# Fitting a nanobody to a BrnT family toxin

How do you cover a surface where greasy and acidic side chains sit side by side? That is the problem posed by this site on a BrnT family toxin from Treponema. Burying hydrophobic groups helps, but burying a carboxylate or backbone amide without a partner costs energy. Every structure and outcome here is computed, with no experimental confirmation.

Target sequence: MTVFSSDDTCEWDSEKNLINIKKHHLSFETASKVFLDPLFLEIPDEEHSETEQRYQGFGNINGIAVVTVFYTERCSDGKERHRLISARGLDPQEKKAYDEFIKSYTGTN

Starting nanobody: QVQLQESGGGLVQPGGSLRLSCAASGSTDGIKNMGWYRQPPGKQREWVATIGLHGFAFYADSVKGRFAISRDNAKNTVYLQMNDLKPEDTAVYYCNALAGSRRSWGQGTQVTVSS

Predicted structure:
Amino acid sequence: MTVFSSDDTCEWDSEKNLINIKKHHLSFETASKVFLDPLFLEIPDEEHSETEQRYQGFGNINGIAVVTVFYTERCSDGKERHRLISARGLDPQEKKAYDEFIKSYTGTN
Amino acid sequence: QVQLQESGGGLVQPGGSLRLSCAASGSTDGIKNMGWYRQPPGKQREWVATIGLHGFAFYADSVKGRFAISRDNAKNTVYLQMNDLKPEDTAVYYCNALAGSRRSWGQGTQVTVSS
């Protein structure tokens, strides 16, 4: 079943959310807050599915935890939403790259 | 609400260069990611390049080394420098911005690469 976030900017399948909680200890409700990070980084996925574009995003939740989300875009009745597919914390290589990205930005003023 | 306006499209010969611009107006304080997508004739829209607020740029494989995305935060404008253009680059190019959790699209600008 499709569930909508409280601010109506995200959606997800309820069964995938339960799987994600069990596997990654992170709910899609919590992960969806990553889009509020002003330094959220979106990297479009180049997979050649002609039906929809996929993305990987990186960002901080409430200044406390950095997560990565995998999502696509959906539009219904004039409302565009991020459809969450999975979400997790960063692995060590991702964390190193993300920390370098943040350091680069804060150093540029 | 963010409004996006593309410009700089046109007709160019193979091997030529073209610079696209996209100006953002409205509620621009929340813009974090800006990028370019294109829709070739008879195909679905595809990603070209993205630049974050930090200035780091990411490119589709088909344009790496030929296209360069840049951003002027003072003008709320993103640019796409397209070099060594090929007939396959013919498309309507759309500007895109992610502001907060809302994505906005421009109306598109036509790029035609033809001998």

Numbering is sequential along each chain, not antibody-style. Target residues are always marked as such, and the rest belong to the binder. Each variant is built on and compared with the reference, the best design so far.

## The acidic patch and the neighboring strand

Problem: Does G100S+R103S cost us anything in predicted binding?

Solution: Yes, predicted binding drops. In the reference's CDR3, G100 grazes target F35, while R103 forms salt bridges with target E42 and E73. The variant has no reliable pose. Serine cannot replace that positive charge, a plausible cause, though the two mutations are not separated.

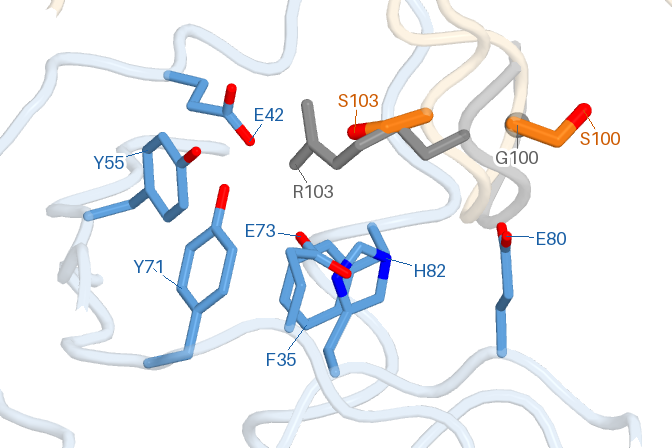
R103S and G100S near target F35, E42 and E73, with old side chains gray, new ones orange and target residues blue. Throughout, dashed lines are the polar contacts of just the one model drawn; only those that persist from model to model count as bonds in the text.

Problem: Does T50D+F58R reduce how well the binder holds the target?

Solution: Yes, the modelled hold is reduced. In CDR2, T50 lies at the edge of target E42 and P44, and F58 rests on target L41. No dependable pose emerges, but the chemistry suggests two liabilities: an acid beside an acid, and a charge against a leucine.

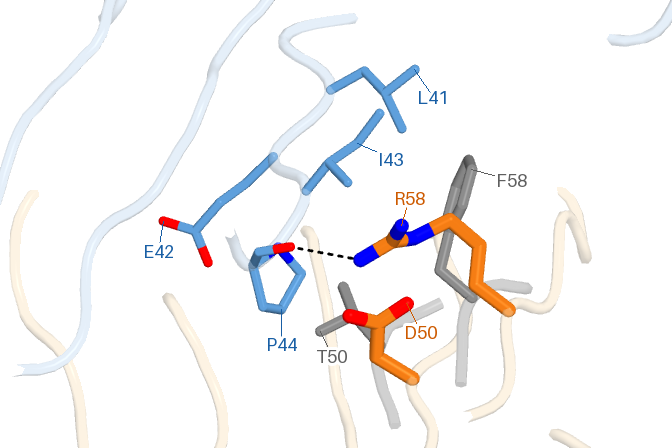
F58R and T50D beside target L41, E42, I43 and P44.

Problem: Does T50L+F58L push affinity up or down?

Solution: Down, by prediction. Leucine at 58 keeps the hydrophobic character that meets target L41, while leucine at 50 offers nothing polar to target E42. The pose is uncertain, so contacts cannot explain the loss.

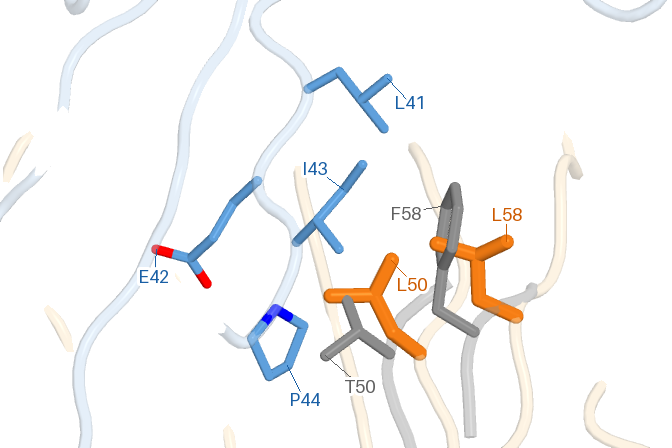
T50L and F58L along target residues L41 to P44.

Problem: Does H54F+R103W weaken or strengthen the association?

Solution: It is predicted to weaken it. H54 in CDR2 originally leans on target Y105, and R103 pairs with the two target glutamates. The new aromatics cannot be placed with confidence. Tryptophan supplies bulk without charge, so the missing salt bridges are again a suspect.

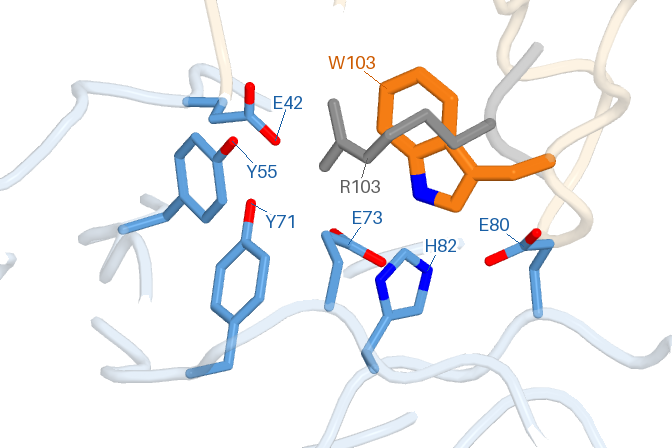
R103W among target E42, Y55, Y71 and E73.

Problem: What happens to binding if we introduce F56Y+F58V?

Solution: Predicted binding stays about level. F56 starts against target F101 and S104, and F58 against target L41. Both replacements keep a nonpolar surface, which may be why they are tolerated, although the variant's pose is unreliable. The starting design remains the reference.

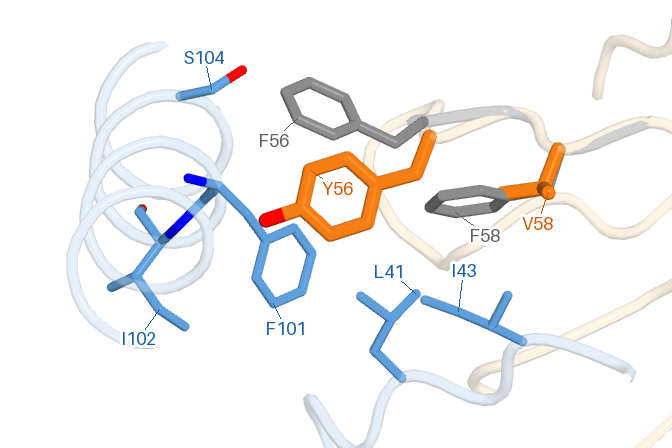
F56Y and F58V near target L41, I43 and F101, with the variant laid onto the earlier design's pose.

## Where the loops meet the helices and strands

Problem: What happens when the binder carries G52N+R102S?

Solution: Predicted binding improves, and this becomes the reference. Neither position had a steady contact. Now N52 in CDR2 meets target F101, and S102 in CDR3 hydrogen-bonds to target E80.

The pose also shifts. L98 settles on target H82, G100's backbone hydrogen-bonds to that histidine, and S101 bonds to the backbone of target E80. K32 lets go of target D37 and P38, and framework Y37 loses its bond to target Y55. The gain may come from this reseating as much as from either side chain.

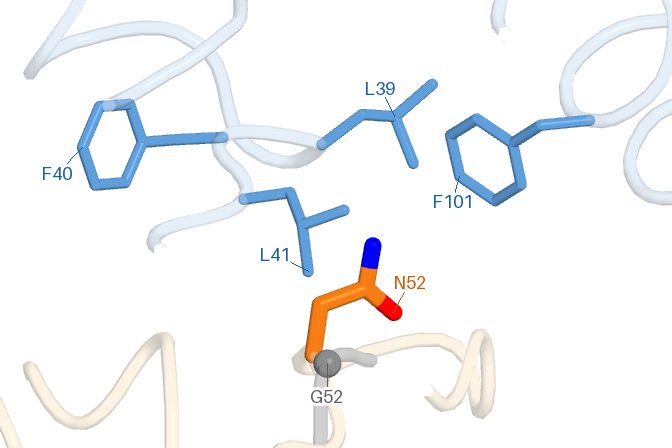
G52N beside target L39, F40, L41 and F101.

Problem: Does F56Y+G100E cost us any binding?

Solution: No, computed binding roughly holds, and the reference stays. Y56 keeps target F101 while trading target L41 for target Y105. E100 makes the same backbone bond to target H82 as glycine did. One packing contact replaces another, which fits a draw.

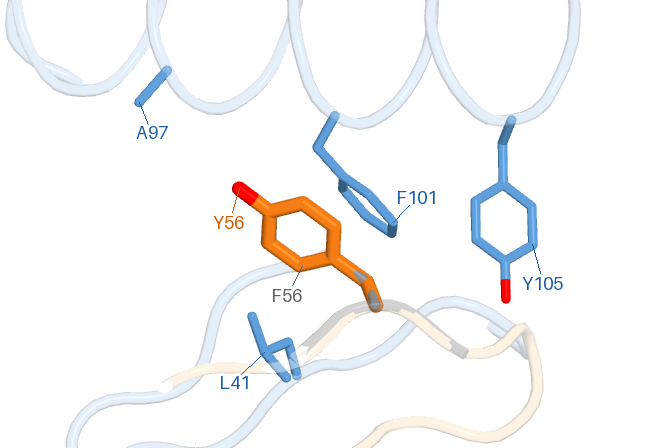
F56Y near target L41, F101 and Y105.

Problem: Does N33F+G100N loosen the binder's hold?

Solution: Yes, the predicted hold is far weaker, with no trustworthy pose. N33 in CDR1 hydrogen-bonds to the backbone of target F40 and E42 and lies against target L41. A phenyl ring cannot make those bonds. Since position 100 has just accepted glutamate without losing its bond to target H82, N33F is the likelier culprit, though it is not tested alone.

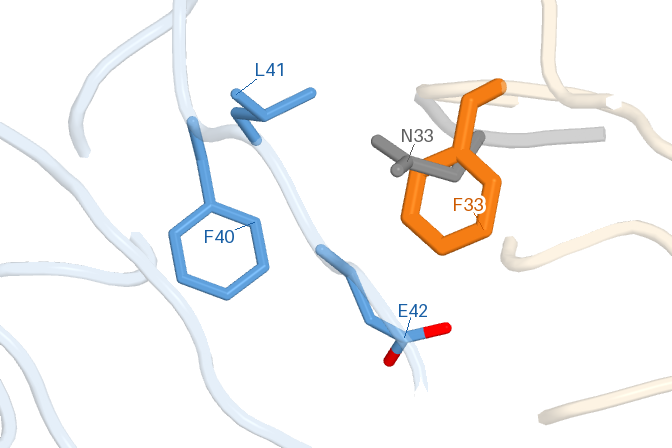
N33F against target F40, L41 and E42.

Problem: Which way does G100F+R103H push affinity?

Solution: Down, in the prediction. Besides its salt bridges, R103 in this reference hydrogen-bonds to target Y55 and packs against it. Histidine is shorter and mostly neutral, so it probably cannot serve that network. Without a settled pose, we cannot tell what F100 does in place of the glycine by target H82.

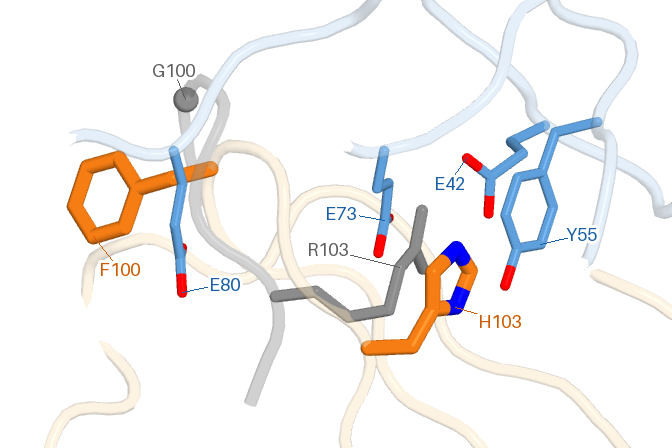
R103H and G100F, with target E42, Y55, E73 and E80.

Problem: Does F58L+S101G strengthen or weaken the association?

Solution: It weakens the modelled association. L58 keeps target L41 but loses F58's contact with target I43. S101 had packed on target T9 and H82 and bonded to the backbone of target E80, whereas glycine only skims target E80 and H82. S102's bond to target E80 disappears too, suggesting a looser CDR3.

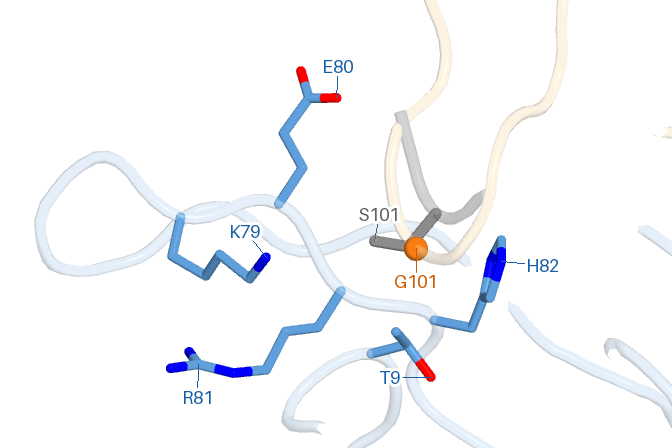
S101G near target T9, E80, R81 and H82.

Problem: Suppose we introduce N52S+F56Y+G100R. What happens to binding?

Solution: Predicted binding decreases. S52 still meets target F101, and Y56 swaps target L41 for target S104. R100 keeps the backbone bond to target H82, adding a salt bridge to target D7 and packing on target L36. However, L98 moves from target H82 to target F40 and E42, and S101 loses target H82 and its bond to target E80. The new salt bridge apparently cannot offset the other changes.

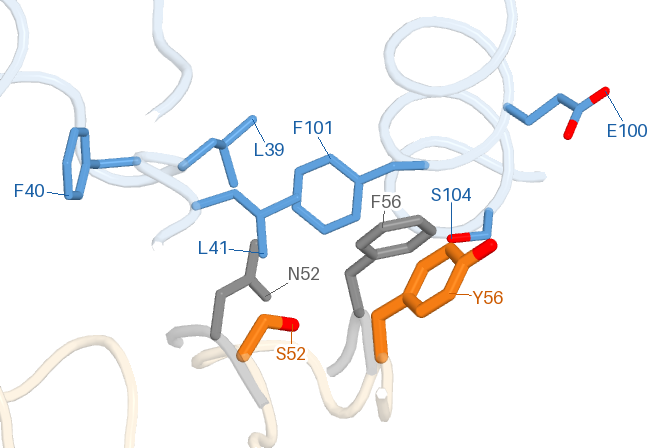
F56Y and N52S near target L41, F101 and S104.

Problem: How does binding respond when the binder carries T50K+L98Y?

Solution: It is expected to stay about level, so neither mutation is kept. K50 turns a marginal contact into a salt bridge with target E42. Where L98 packed only on target H82, tyrosine also hydrogen-bonds to it and reaches target F40 and E42. Meanwhile S101 loses target T9, E80 and H82, so gains and losses may cancel.

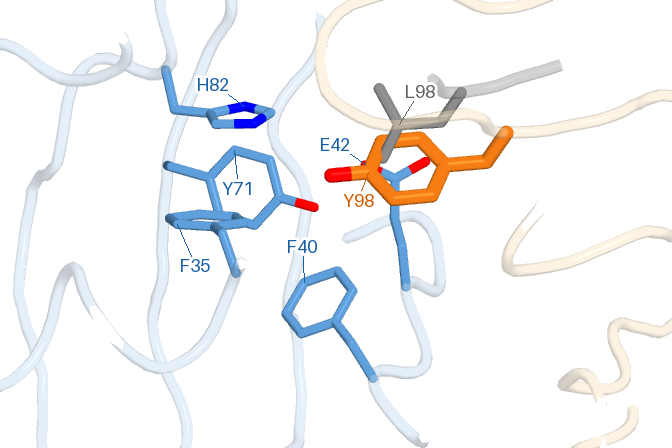
L98Y among target F35, F40, E42 and H82.

## The hydrophobic rim and the strand at target H82

Problem: Does K32L+H54V cost us anything?

Solution: No, it gains predicted binding and becomes the reference. L32 in CDR1 gives up lysine's hydrogen bond to the backbone of target F35 and only brushes target F35, D37, P38 and F40. V54 touches target L39 and Y105, as histidine did. The contacts do not explain the gain, though nonpolar side chains may be cheaper to bury on this greasy rim.

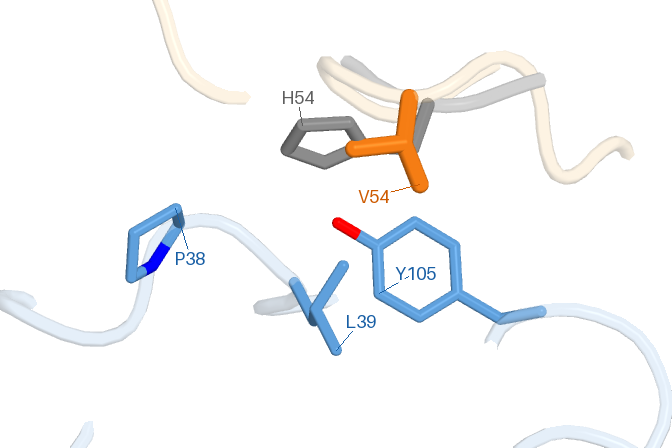
H54V beside target P38, L39 and Y105.

Problem: Does L53R+L98V+G100K reduce the hold on the target?

Solution: No, the predicted hold becomes much firmer, and all three carry forward. R53, like the leucine before it, hardly meets target P38. V98 packs on target E42 instead of target H82. K100 retains the backbone bond to target H82 and lies against target T9 and L36.

Nearby, A99's backbone gains a bond to target H82, and L32 settles onto target F35. S101 trades its bond to target E80 and some packing for a backbone-to-backbone bond with target R81. CDR3 seems to fit this strand better, but no single mutation can take the credit.

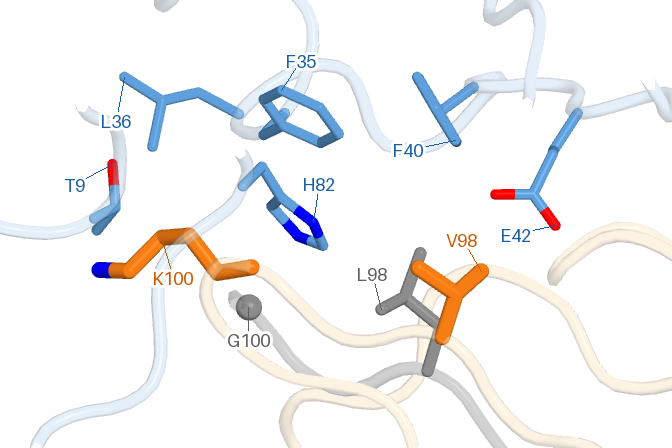
G100K and L98V near target T9, L36, E42 and H82.

Problem: Does F58V+A99T move affinity up or down?

Solution: Up, as modelled, giving a new reference. F58 was resting on target I43. Valine sits on target L41 instead, and framework W47 takes over target I43. T99 keeps alanine's backbone bond to target H82 and S101 adds another, while V98 leaves target E42 and K100 leaves target L36. F58V earlier belonged to a neutral pair, so the benefit may depend on A99T or the changed background.

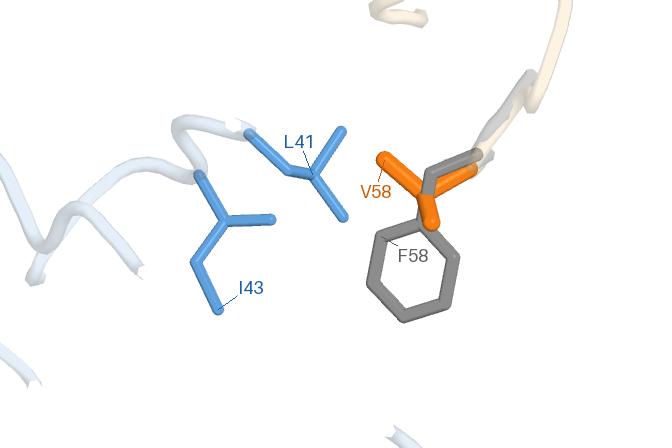
F58V next to target L41 and I43.

Problem: Does N33G+N52S+S101P weaken or strengthen the association?

Solution: It weakens it sharply in the prediction. G33 has no steady contact, forfeiting the bonds to the backbone of target F40 and E42. N52, which in this reference bonds to the backbone of target L39, becomes a serine making only glancing contacts. P101 keeps target T9 and R81 but loses the backbone bond to target H82, as might be expected of a residue with no amide hydrogen. S102 regains a bond to target E80, but that seems too little against losses in all three loops.

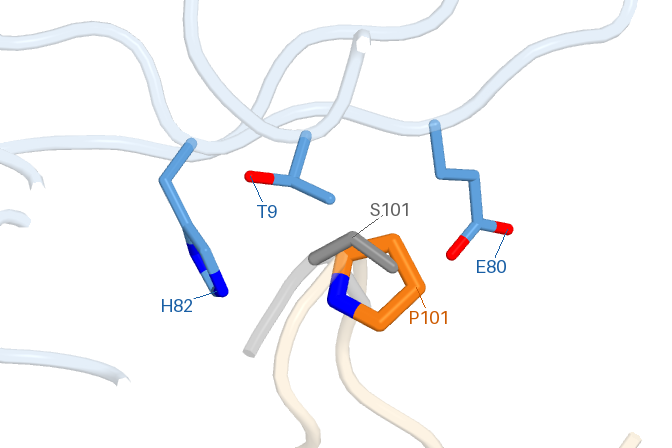
S101P near target T9, E80 and H82.

## What this surface wants

The best design is the F58V+A99T variant, which carries K32L+G52N+L53R+H54V+F58V+L98V+A99T+G100K+R102S in all. It is predicted to bind far better than the start, with a confidently modelled interface.

Final sequence: QVQLQESGGGLVQPGGSLRLSCAASGSTDGILNMGWYRQPPGKQREWVATINRVGFAVYADSVKGRFAISRDNAKNTVYLQMNDLKPEDTAVYYCNAVTKSSRSWGQGTQVTVSS

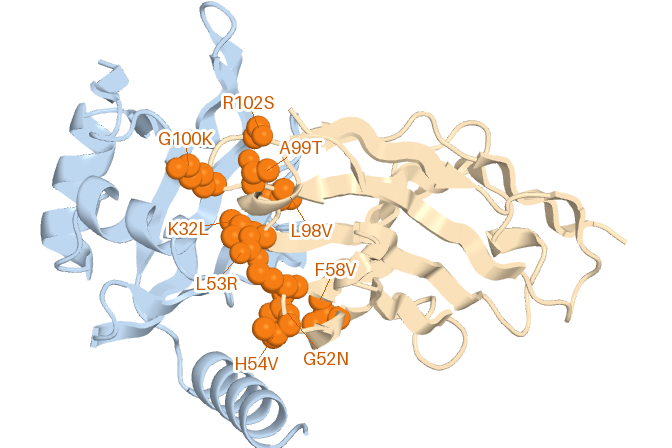
The whole final complex, with the target pale blue, the binder pale orange and side chains that differ from the start as orange spheres.

The predictions favor hydrogen bonds to the target's backbone, surrounded by nonpolar packing. Asparagines at 33 and 52 reach the backbone of target L39, F40 and E42. Around them, L32 covers target F35 and F40, V54 covers target L39 and Y105, an aromatic at 56 meets target F101, and V58 and W47 share target L41, I43 and P44.

In CDR3, they favor a backbone at 99 to 101 that can bond to target R81 and H82, with lysine at 100 lying on target T9 and F35 and a small serine at 102 beside target E80. Arginine at 103 answers target E42, E73 and Y55.

Because mutations always come in groups, the warnings are inferences. The predictions argue against replacing N33 or R103, shortening N52 to serine, or putting glycine or proline at 101. They also give no reason to chase extra salt bridges at the expense of CDR3's contacts around target H82.